User: How does this starting design, a 77-residue minibinder, sit on the transglycosylase SLT domain-containing protein from an Actinomycetes bacterium?

Target: MDHITKAVELLGLGFNTSASLEIESGRNVLEQDPLFTLAVIRQESSFIPDAGSHAGAQGLMQIMPATGGSIAKQIGLAGYQDSMLADPGINIQMGTYYLRQQLDNFDQNMVYCLGAYNGGPGAMSGWVSKWGDMDTDEFIENITYLETRDYIKRVMGNYYFYSMLYP

Starting design: SRLAYIVMFKALIALLSGKKPDEKDVEEIRKTARESDRMRRIFLAVFADLLEKGEDPKKRKGIIATAKHSVRQLEAQ

Advisor: All structures and binding effects here are computed estimates that only experiments could confirm. The binder's third helix lies along target L13, L38, F161 and Y162, while its fourth covers target F47, I48 and I92. The first two helices reach target P34 and L11.

User: Would I to L at position 29, with A to K at position 48, be expected to raise or lower binding?

Advisor: Lower it sharply, the predictions say. Binder I29 only grazes target L13, and binder A48 grazes target I4. The candidate has no reliable pose. Lysine may fit poorly beside that nonpolar residue, but either edit could be responsible.

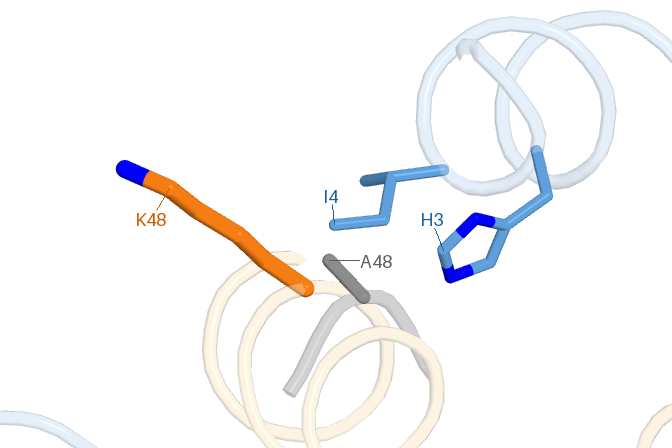
A to K at position 48 near target H3 and I4, with the old side chain gray, the new orange and target residues blue. Each close-up shows one of several predicted models, with close polar atoms joined by dashes; some don't hold up in repeat predictions, and the text doesn't count them.

User: Do L to W at position 50 and K to Y at position 59 enhance predicted binding?

Advisor: No, predicted binding drops steeply. Binder L50 nestles against target L38 and F47, and binder K59 against target I48. With both aromatics, no dependable pose emerges, perhaps because the rings need too much room.

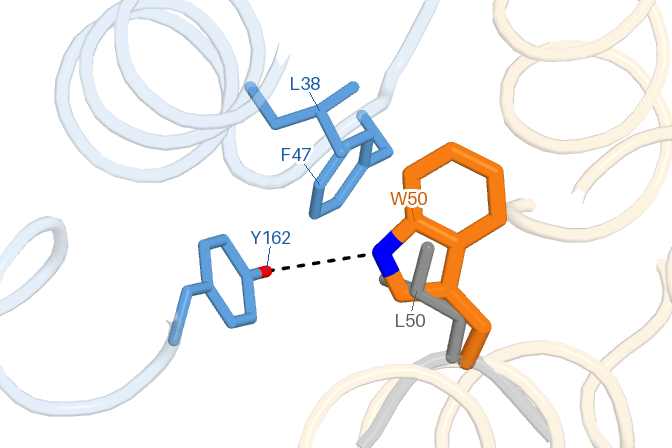
L to W at position 50, near target L38, F47 and Y162.

User: Would D to K at position 37 and G to S at position 62 be expected to mature affinity?

Advisor: No, they erode predicted affinity. Binder D37 skims target N16, and binder G62 skims target F47, P49 and L60. The pose changes, and neither replacement keeps a steady contact. Glycine may allow a close approach that serine obstructs.

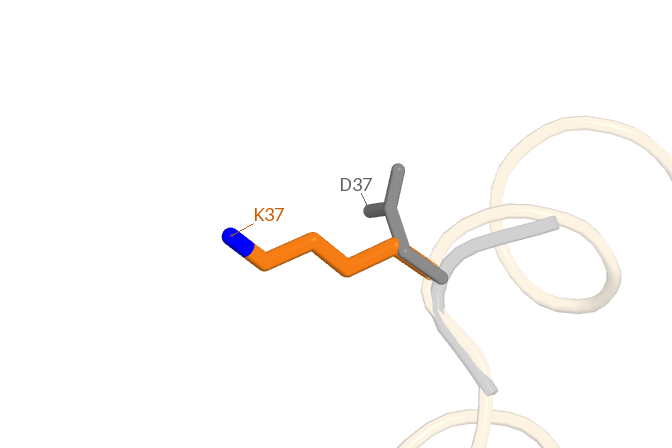
D to K at position 37, with the old binder laid onto the new pose and no target residue close enough to draw.

User: R to F at position 38, plus D to I at position 49: is modelled binding tighter, looser or the same?

Advisor: Much looser, by prediction, with no trustworthy pose. Binder R38 has only glancing contacts, but binder D49 makes a salt bridge with target R42 and a hydrogen bond to target Y162. Isoleucine's side chain can make neither, a plausible cause.

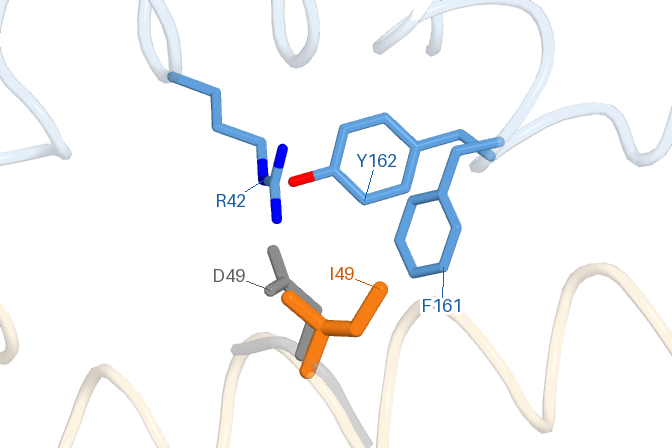
D to I at position 49, laid onto the earlier pose near target R42, F161 and Y162.

User: Which way would E to K at position 55 and H to F at position 69 move predicted binding?

Advisor: Up, most likely, making this candidate the incumbent. Binder residue 55 brushes target M1 before and after. Binder F69 keeps histidine's contacts with target I92 and T96 and adds Q93, though binder L74 loosens from target P34. A less polar ring plausibly suits the isoleucine, but the charge reversal could contribute too.

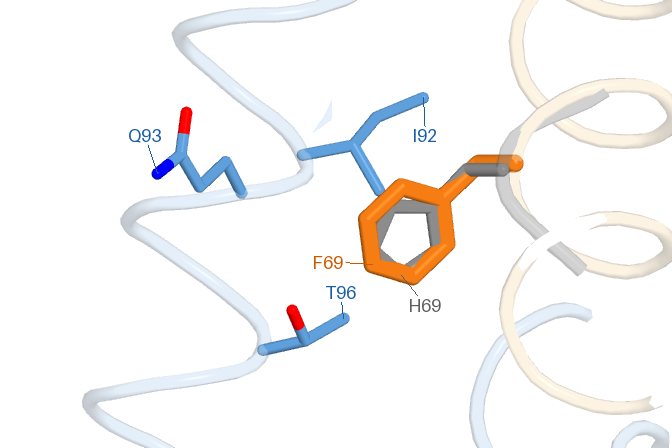
H to F at position 69, near target I92, Q93 and T96.

User: Is computed binding enhanced by R to A at position 40 with K to P at position 55?

Advisor: No, it is predicted to fall heavily, leaving no reliable pose. Binder R40 rests on target L13 and F15, which alanine may be too short to reach. Binder K55 hardly meets the target, but proline could disrupt its helix.

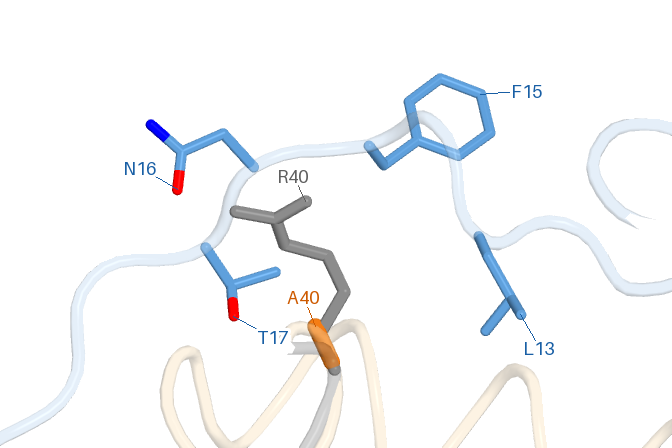
R to A at position 40, laid onto the earlier pose near target L13 and F15.

User: Are R to Q at position 38 and L to F at position 50 predicted to be affinity-maturing?

Advisor: No, computed affinity erodes badly. Binder Q38 loses arginine's faint contacts with target E22 and E24, while binder F50 still meets target L38 and F47. New contacts even appear, including a hydrogen bond from binder K59 to target S46. Lost charge or crowding may matter, but the contacts don't explain so large a drop.

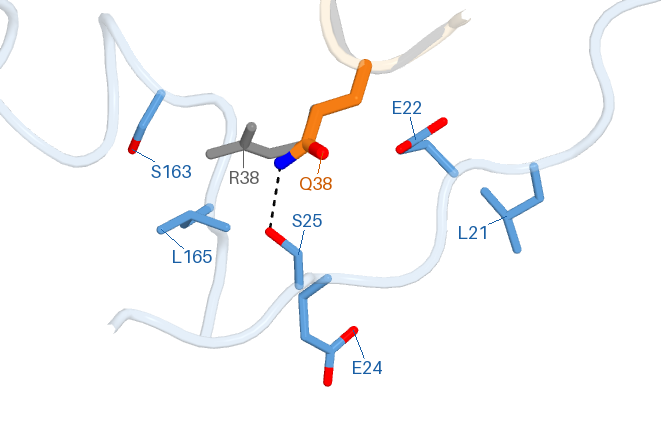
R to Q at position 38, near target E22, E24, S163 and L165.

User: What is the verdict on I to F at position 42 with L to I at position 50?

Advisor: Far looser, as modelled, and without a credible pose. In the incumbent, binder I42 sits against target L35 and S163, and binder L50 against target L38 and F47. Both replacements stay hydrophobic, suggesting that shape matters at one or both sites.

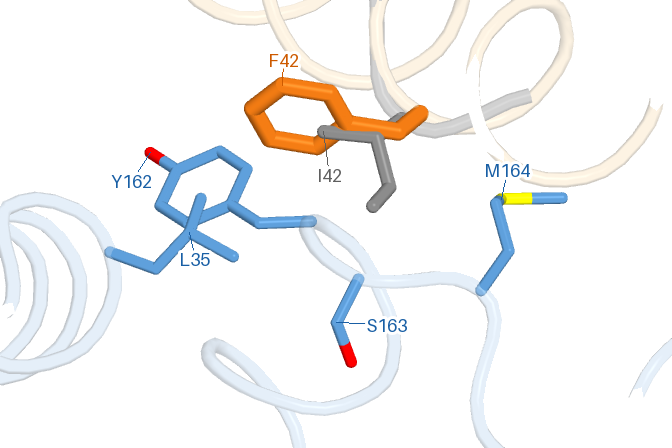
I to F at position 42, near target L35, Y162, S163 and M164.

User: Would S to M at position 1 and R to K at position 38 be predicted to raise or lower binding?

Advisor: Raise it, most likely, and both enter the incumbent. Binder residue 1 has no steady contact either way. Binder K38 turns arginine's fleeting approach to target E24 into packing and a salt bridge, and binder R40 gains a hydrogen bond to the backbone of target L13. Better charge pairing is a plausible reason, though neither edit is tested alone.

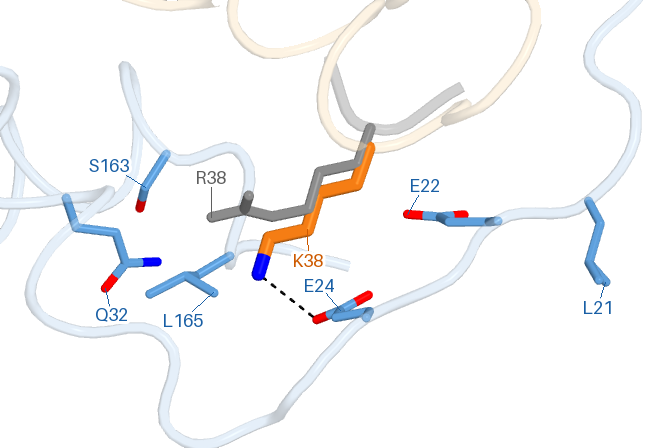
R to K at position 38, near target E22, E24 and S163.

User: Do R to T at position 34 and K to W at position 59 improve modelled binding?

Advisor: No, they greatly reduce predicted binding. Binder residue 34 has no lasting contact in either form, and binder W59 leans on target I48 as lysine does. Binder R30 loses a hydrogen bond to the backbone of target E9, but the contacts leave the size of the loss unexplained.

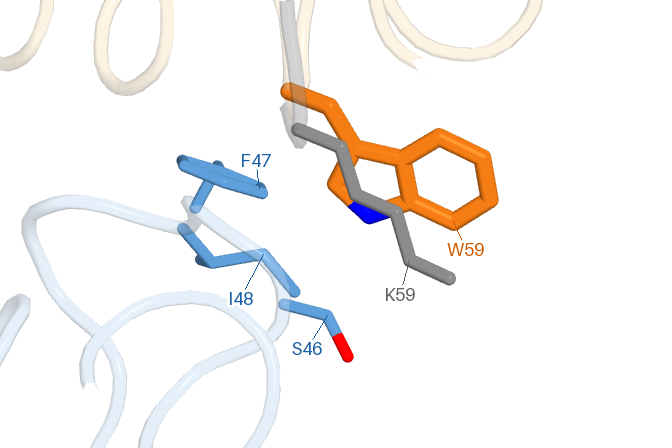
K to W at position 59, near target S46, F47 and I48.

User: Would K to R at position 61 and I to E at position 63 count as predicted affinity maturation?

Advisor: No, expected affinity falls a long way. Binder K61 lies against target P49, and binder I63 against target F47. The candidate adopts another pose in which both contacts disappear. A charged glutamate is probably a poor partner for that aromatic ring.

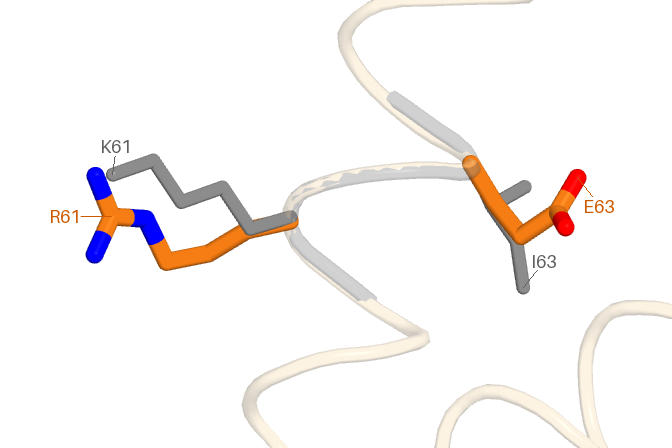
K to R at position 61 and I to E at position 63, with the old binder laid onto the new pose and no target residue near enough to draw.

User: Is computed binding tighter, looser or the same with A to L at position 45 and F to I at position 47?

Advisor: Much looser, by prediction, with no settled pose. Binder A45 fits against target F161, and binder F47 against target L11. Leucine may overfill the first site, or isoleucine underfill the second.

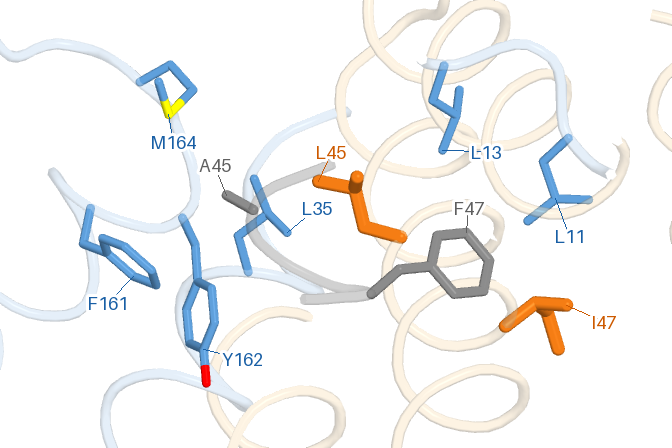
A to L at position 45 and F to I at position 47, laid onto the earlier pose near target L11, L13 and F161.

User: Are A to K at position 33 and G to F at position 62 expected to raise or lower binding?

Advisor: Lower it greatly, as modelled, and no pose is dependable. Binder A33 just reaches target G12 and L13, while binder G62 skims target F47, P49 and L60. As with serine at 62, the result suggests that light contact need not mean spare room.

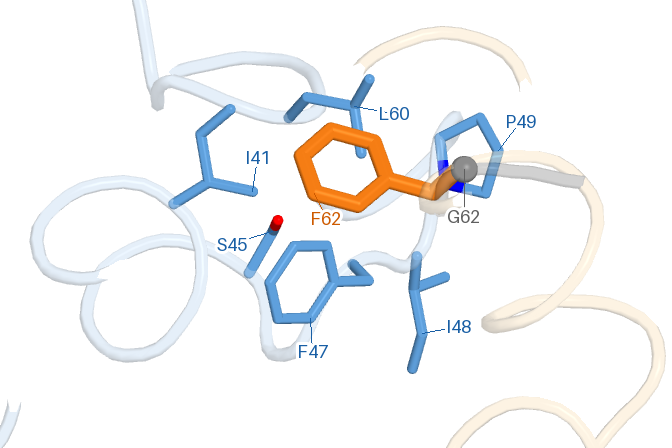
G to F at position 62, laid onto the earlier pose near target F47, P49 and L60.

User: Do Y to W at position 5 and L to F at position 74 enhance predicted binding?

Advisor: No, modelled binding is far weaker. Binder W5 retains target P34 and L35 and hydrogen-bonds to the backbone of target Q32. Binder F74 meets target P34 more fully than leucine does. However, binder L50 loses target L38, so gains at the rim may come at the center's expense.

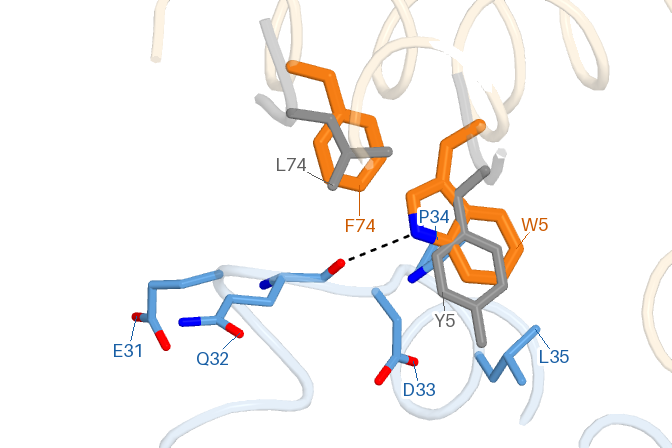
Y to W at position 5 and L to F at position 74, near target Q32, P34 and L35.

User: Would F to Y at position 43 and T to I at position 66 be expected to mature affinity?

Advisor: Yes, predicted affinity improves, and both join the incumbent. Binder Y43 stays on target L13. Binder I66 keeps threonine's contacts with target I41 and F47 and adds L38 and I92. Trading a hydroxyl for hydrocarbon plausibly fills this hydrophobic patch better, though tyrosine may also help. Binder R30 and A65 lose contact with target G12 and P88, respectively.

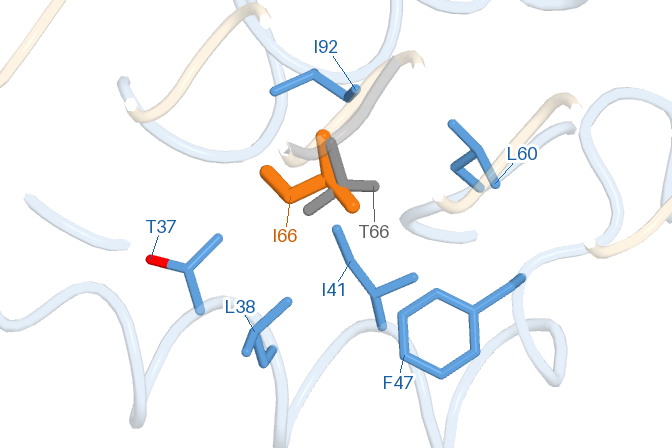
T to I at position 66, near target L38, I41, F47 and I92.

User: Which design is best overall, and what does this target want?

Advisor: The incumbent, carrying M1, K38, Y43, K55, I66 and F69, is predicted to bind far better than the start, with a confidently modelled interface.

Final design: MRLAYIVMFKALIALLSGKKPDEKDVEEIRKTARESDKMRRIYLAVFADLLEKGKDPKKRKGIIAIAKFSVRQLEAQ

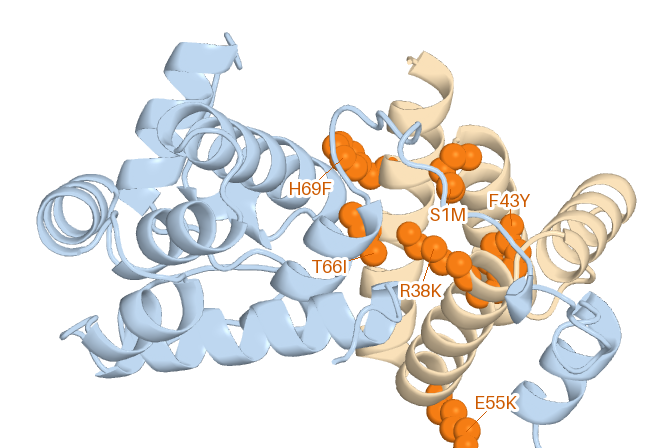
The final complex, with the target pale blue, the binder pale orange and changed side chains as orange spheres.

The predictions favor closely fitted hydrophobic side chains: binder V46, L50, I63 and I66 over target L38, I41 and F47, with binder F69 on target I92. Binder I42 covers target L35, while binder Y43 and F47 cover target L13 and L11.

They also favor keeping binder D49 for target R42 and Y162, and binder R40 for the backbone of target L13. Lysine is favored at binder position 38, although its salt bridge is absent from the final interface.

Because every edit comes paired, the cautions are inferences. The predictions favor keeping binder A45, A48 and G62 small, and avoiding replacements for L50, aromatics at 59, charge at 63 and proline at 55.